Scientist: The surface in question lies on the phosphocarrier protein HPr from an Actinomycetes bacterium, where a strand runs beside a helix. A nanobody covers it.

The target is: MPDSSAALSAMCEVVVGSAAGLHARPAAIVVQTASKLQAAITIQKDDGPVINARSIMSLLTGGIHQGDRIILRAVGESAQDDVKVMADLIAKELDEGTEHH

The starting nanobody is: DVQLVESGGGSVQAGGSLRLSCAASGKTISTYTIGWFRQAPGKEREGVAAGGGNGLITYYADSVKGRFTVSLDNAENTVYLQMNSLKPEDTALYYCAASTESPRRVFDPSEYDYWGQGTQVTVSS

Predicted structure:
Amino acid sequence: MPDSSAALSAMCEVVVGSAAGLHARPAAIVVQTASKLQAAITIQKDDGPVINARSIMSLLTGGIHQGDRIILRAVGESAQDDVKVMADLIAKELDEGTEHH
Amino acid sequence: DVQLVESGGGSVQAGGSLRLSCAASGKTISTYTIGWFRQAPGKEREGVAAGGGNGLITYYADSVKGRFTVSLDNAENTVYLQMNSLKPEDTALYYCAASTESPRRVFDPSEYDYWGQGTQVTVSS
Repeated sequence: MPDSSAALSAMCEVVVGSAAGLHARPAAIVVQTASKLQAAITIQKDDGPVINARSIMSLLTGGIHQGDRIILRAVGESAQDDVKVMADLIAKELDEGTEHH
Repeated sequence: DVQLVESGGGSVQAGGSLRLSCAASGKTISTYTIGWFRQAPGKEREGVAAGGGNGLITYYADSVKGRFTVSLDNAENTVYLQMNSLKPEDTALYYCAASTESPRRVFDPSEYDYWGQGTQVTVSS
């Protein structure tokens, strides 16, 4: 029998903080974090494709830039905790060298 | 201490809209995480939306996604909850609450230190 918990999903909106958007090093960090979380997390920008946060190829092709407002959805027992971890990460500047060049 | 006052509640028909306000006094509202909670008769209090003062991250419960929007007006020291496409199931007493820390679980009422007294929203079919 499944748990009686109705909180097997969570959602938030986050503004992307990394100057490079979700490309290169920021994308790799997002994928690494998503792979360690229990919940399955997806990312969606506007009416674009739903992106599996564990797929580097999907993330790199998503066209997500700094300042974009994106939707994070998490499904799983830890969904609320995991979506918060991912949102906090995405809101930060993750690429320590993005201002160069 | 911050004091919170909700306003903007009322009665509307299903499909209608309301905008709730959470006005803060004593402290700057943007330094807090603000959560919106609701409680219908005979039900537990539930979180519907929450966001930090910088506006970068906003959480929504699945039951209100796409219909409710949180916004901040720093000049008025006020957070708004725009509620569109209202349903009878949205009928409840709505509260805003403030947390001095970043809540670990944004829809857990125990993470919030200051509470308003609530504003009633009634949605009739």

Colleague: Numbering is sequential along each chain. The binder's CDR2 pairs backbones with the target strand at E13 and V15, while CDR3 reaches the helix at D81 and K84. Every structure and outcome here comes from computation, not laboratory measurement.

Scientist: The first candidate edits the binder with L56M and F107L. L56 lies against target V15 and hydrogen-bonds to its backbone; F107 has no steady contact. Is predicted binding worse than at the start?

Colleague: Yes, worse. No reliable pose emerges, and neither edit can be singled out.

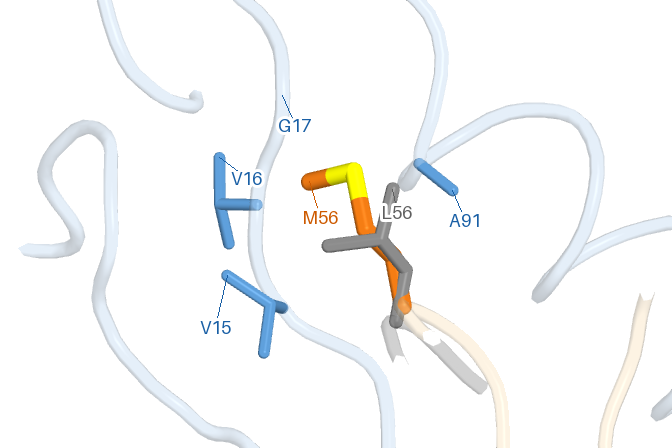
L56M near target V15, V16, G17 and A91, with the old side chain gray, the new one orange and target residues blue. Throughout, dashed lines are the polar contacts of just the one model drawn; a bond that most other predictions lack is treated as absent in the text.

Scientist: Tag the prediction for L56F alone, at that V15 contact: better, worse or tie.

Colleague: Much worse, with no dependable pose. A rigid ring may fit poorly beside the paired backbones.

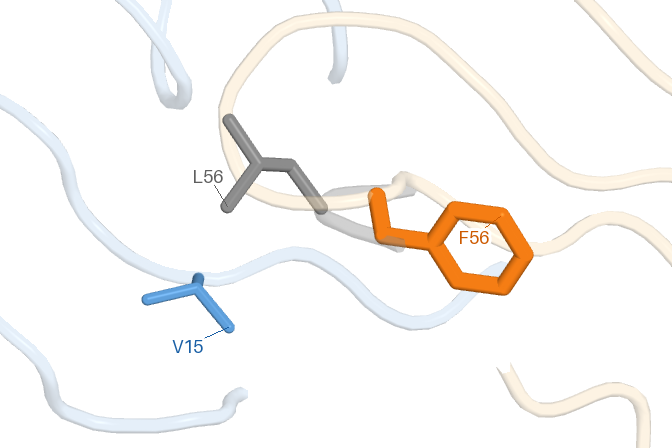
L56F beside target V15.

Scientist: Next come L56R, again at V15, and G53N, where glycine has no steady contact. Does predicted binding survive intact?

Colleague: Yes, and it improves, making this the baseline. R56 keeps both contacts with V15, and N53 grazes target A91. Arginine's flexible stem may substitute for leucine, but either edit could supply the gain.

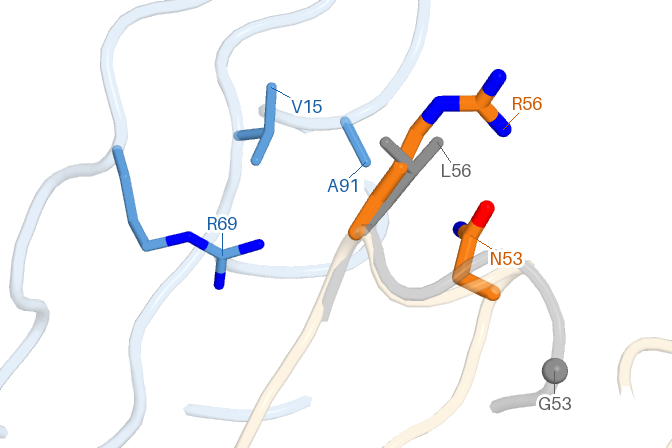
L56R and G53N with target V15, R69 and A91.

Scientist: G52 has no steady partner, while T58 hydrogen-bonds to target R69 and the E13 backbone. Tell me if G52Y with T58L compromises modelled binding.

Colleague: It doesn't; it strengthens it greatly, and both edits join the baseline. Y52 rests on target D88 and hydrogen-bonds to it, as binder I57 loses that contact. L58 keeps only the backbone bond. Tyrosine plausibly fills empty space, though its share of the gain isn't isolated.

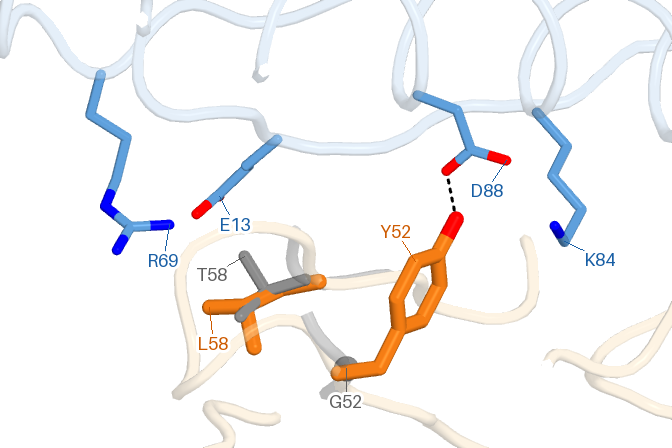
T58L and G52Y with target E13, R69, K84 and D88.

Scientist: G55's backbone bonds to target R69, and I57 nestles against target V14, A87 and A91. Is G55Y with I57K predicted to bind worse than the baseline?

Colleague: Yes, far worse, with no trustworthy pose. Lysine may bring a charge into a nonpolar patch, or tyrosine may crowd the loop.

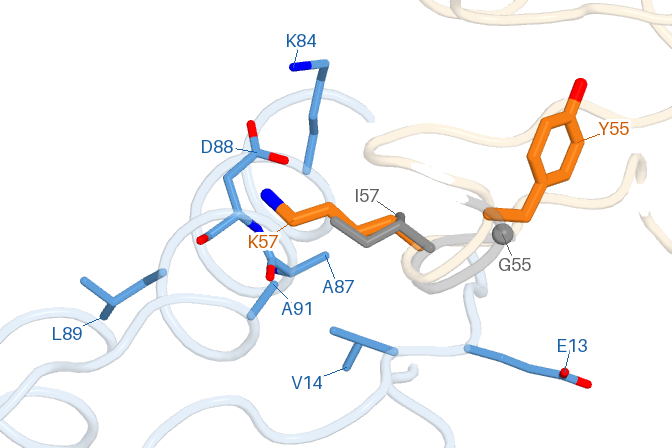
I57K and G55Y, laid onto the earlier design's pose, near target V14, A87, D88 and A91.

Scientist: R56 holds target V15, and S102 hydrogen-bonds to target K84. How would you tag the prediction for R56K with S102I?

Colleague: Worse. K56 preserves the V15 contacts, but I102 only brushes K84. Losing serine's hydroxyl is a plausible cause, though lysine may contribute.

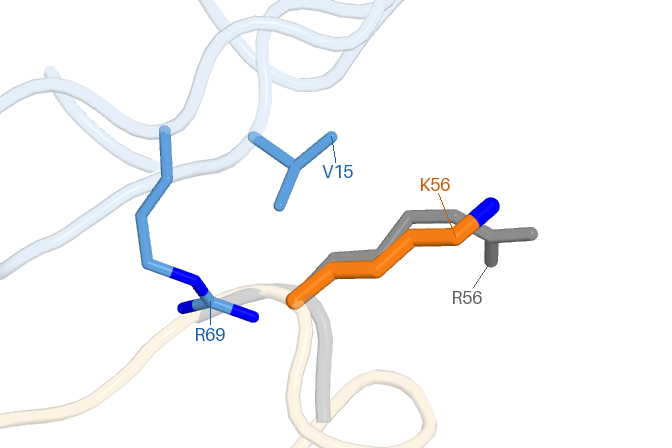
R56K with target V15 and R69.

Scientist: Y52 bonds to target D88, and Y59 lies against target C12 and K84. Does modelled binding survive Y52F with Y59W?

Colleague: No, it weakens sharply. F52 shifts to K84, while W59 adds target Q80 and V83. The wider contact apparently can't offset the lost hydrogen bond, or tryptophan is itself a poor fit.

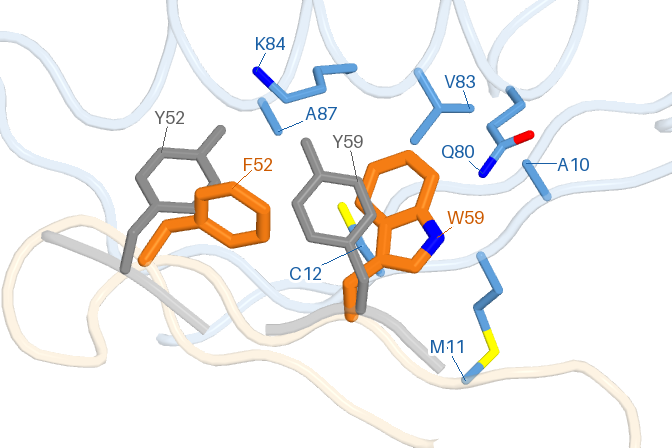
Y59W and Y52F with target C12, Q80, V83 and K84.

Scientist: Now Y52F, at that D88 contact, comes with R104G. R104 only skims target D81 and K84. Tell me if predicted binding is compromised.

Colleague: Yes, severely, and the pose is uncertain. Both candidates lacking the tyrosine hydroxyl suffer, suggesting it matters, although glycine could also loosen CDR3.

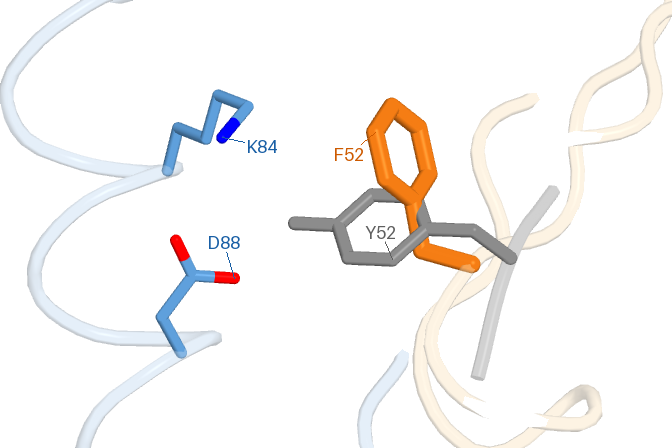
Y52F with target K84 and D88.

Scientist: R56E reverses the charge at the V15 contact. Is it expected to bind worse than the baseline?

Colleague: Yes, far worse. E56 retains the V15 contacts, though Y52 stops resting on D88. Those changes explain little; perhaps a negative charge is unwelcome on a face bearing target E13 and D88.

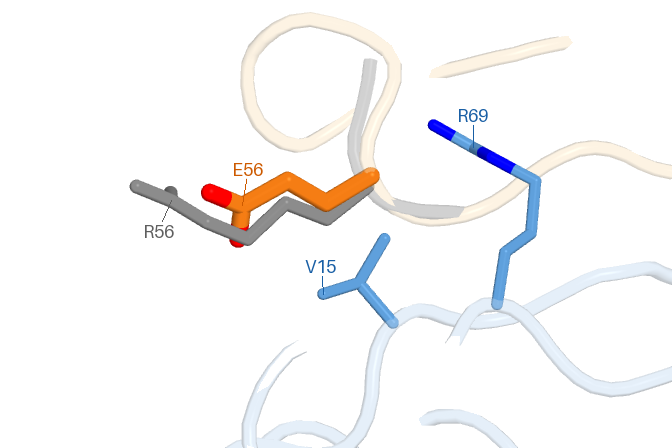
R56E with target V15 and R69.

Scientist: R56 and L58 pair with the target backbone at V15 and E13. Tag the prediction for R56L with L58M.

Colleague: Much worse, without a convincing pose. Leucine at 56 had a pose in the starting design, so methionine or the changed surroundings may be responsible.

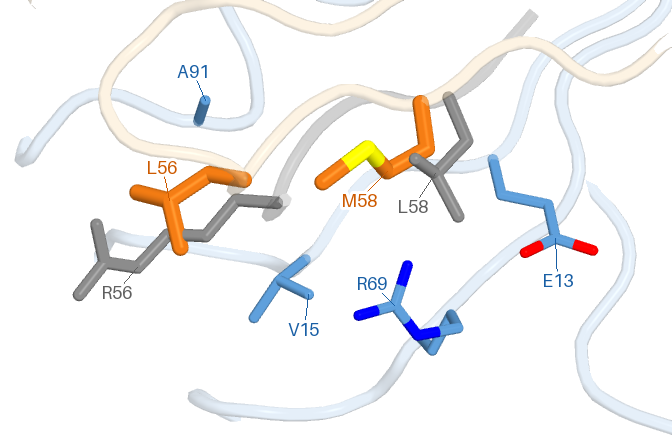
R56L and L58M with target E13, V15, R69 and A91.

Scientist: V106, in CDR3, has no steady target contact. Does predicted binding survive V106P?

Colleague: Yes, and it improves, so proline enters the baseline. P106 just grazes target Q80; L58 now leans on target R69, and Y59 leaves K84. With so little direct contact, proline may help by restraining the loop.

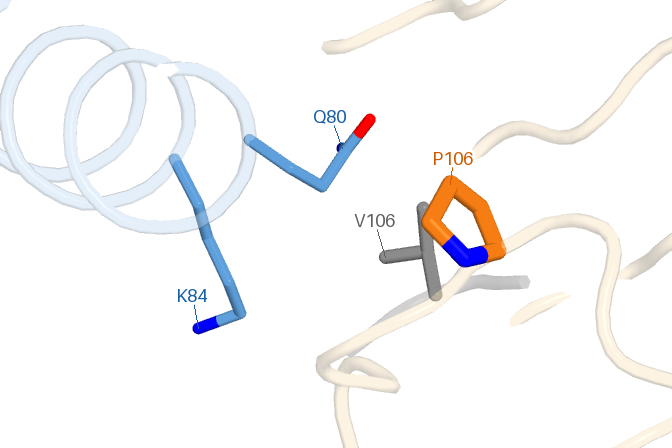
V106P with target Q80 and K84.

Scientist: I57 now sits among target V14, A87, D88 and A91. Tell me if I57Y compromises modelled binding.

Colleague: Yes, badly, leaving no reliable pose. This niche between strand and helix probably suits a compact nonpolar side chain, which also fits the lysine result.

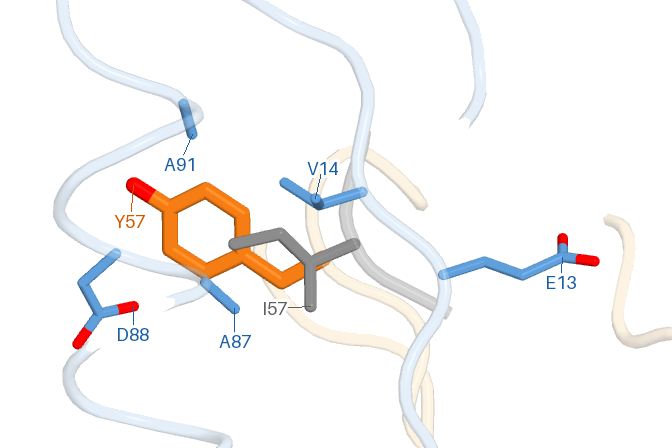
I57Y with target V14, A87, D88 and A91.

Scientist: G55's backbone bonds to target R69, and R104 now forms a salt bridge with target D81. Is G55A with R104D predicted to be worse?

Colleague: No, they're comparable, and the baseline stays. A55 keeps the backbone bond, while D104 only brushes target Q80 and K84. That salt bridge seems dispensable, unless alanine compensates.

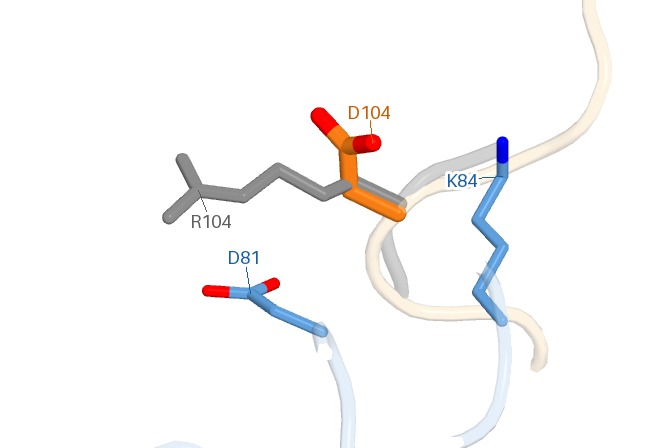
R104D with target D81 and K84.

Scientist: L58 bonds to the E13 backbone and leans on R69; P106 grazes Q80. Tag the prediction for L58F with P106E.

Colleague: Much worse. F58 keeps those contacts and also presses on E13, and E106 forms a salt bridge with target K84. However, the binder's G55 and S102 lose their hydrogen bonds, and Y52 no longer rests on D88. The new contacts may come at the expense of the overall fit.

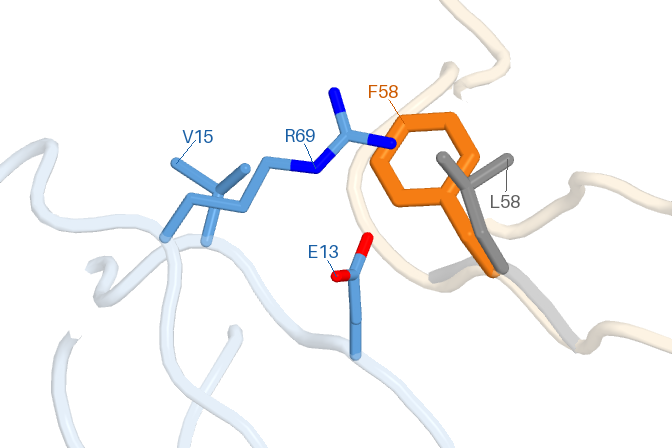
L58F with target E13, V15 and R69.

Scientist: Does modelled binding survive Y52E, at the D88 contact, together with L58Y, beside E13 and R69?

Colleague: No, it weakens greatly. E52 forms a salt bridge with K84 but sits close to the like-charged D88. Y58 keeps leucine's contacts, yet G55 loses its bond to R69. Repulsion and crowding could both contribute.

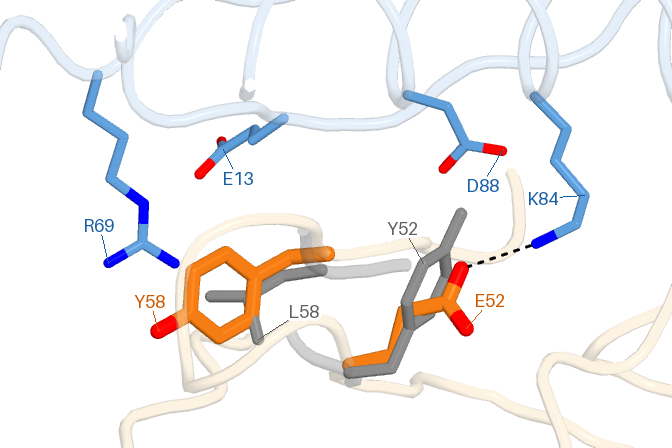
L58Y and Y52E with target E13, R69, K84 and D88.

Scientist: L58 touches E13 and R69, and Y59 rests on target C12. Tell me if L58F with Y59W compromises predicted binding.

Colleague: Yes, heavily. F58 presses on E13 and R69, and W59 spreads to target M11, Q80 and V83. Meanwhile Y52 stops resting on D88, and G55 again loses R69, as with every ring tried at 58. Extra bulk probably displaces neighbouring residues.

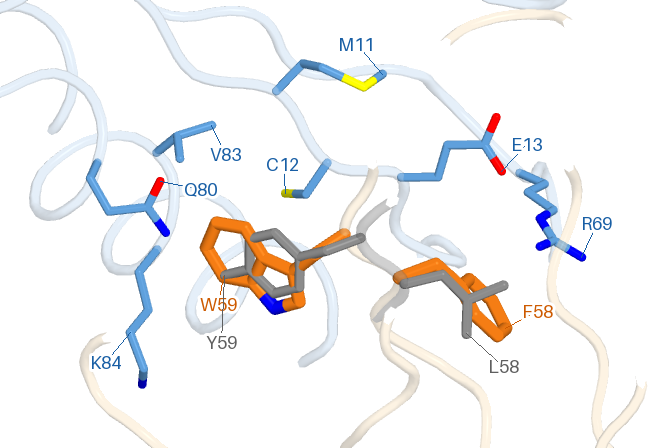
Y59W and L58F with target C12, E13, R69, Q80 and V83.

Scientist: L58I changes the branching beside R69, and P106V restores valine near Q80. Is that pair expected to bind worse?

Colleague: Yes, far worse. I58 keeps the E13 backbone bond but leaves R69, V106 has no steady contact, and binder Y60 slips off E13. Undoing proline probably costs something, and isoleucine's shape may add to it.

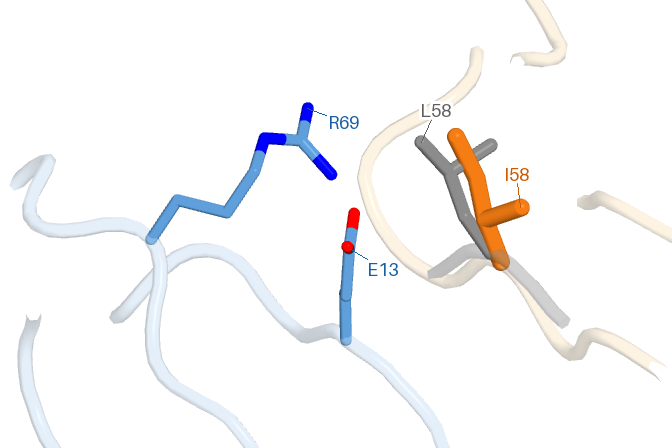
L58I with target E13 and R69.

Scientist: Which design comes out best overall?

Colleague: The one carrying G52Y, G53N, L56R, T58L and V106P. It is predicted to bind far better than the start, with a confidently modelled interface.

Its sequence is: DVQLVESGGGSVQAGGSLRLSCAASGKTISTYTIGWFRQAPGKEREGVAAGYNNGRILYYADSVKGRFTVSLDNAENTVYLQMNSLKPEDTALYYCAASTESPRRPFDPSEYDYWGQGTQVTVSS

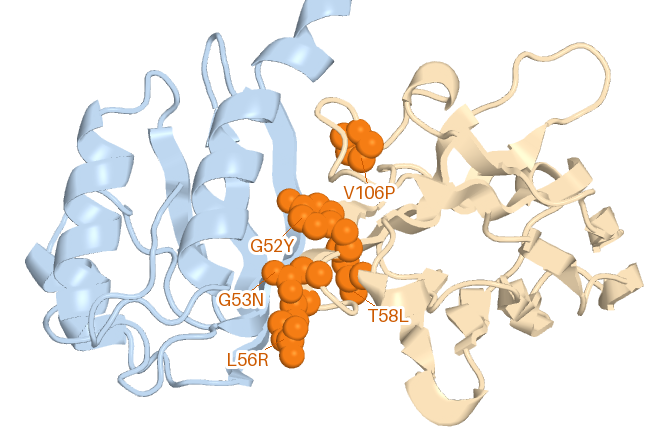
The final complex, with the target pale blue, the binder pale orange and side chains that differ from the start as orange spheres.

Scientist: So what does this target want from a binder?

Colleague: The predictions favor CDR2 pairing with the target strand, with arginine at 56 against V15 and leucine at 58 by E13 and R69. They favor a compact nonpolar isoleucine at 57 between strand and helix, tyrosine at 52 bonding to D88, tyrosine at 59 on C12 and a small residue at 55. In CDR3, they favor proline at 106, with S102 bonding to target K84 and R105 bridging to target D81; position 104 appears more tolerant.

They disfavor rings at 56 and 57, and an acid at 56. Paired edits also argue, less directly, against rings at 58, tryptophan at 59 and losing the hydroxyl at 52. Extra contacts are a poor guide when they disturb those already in place.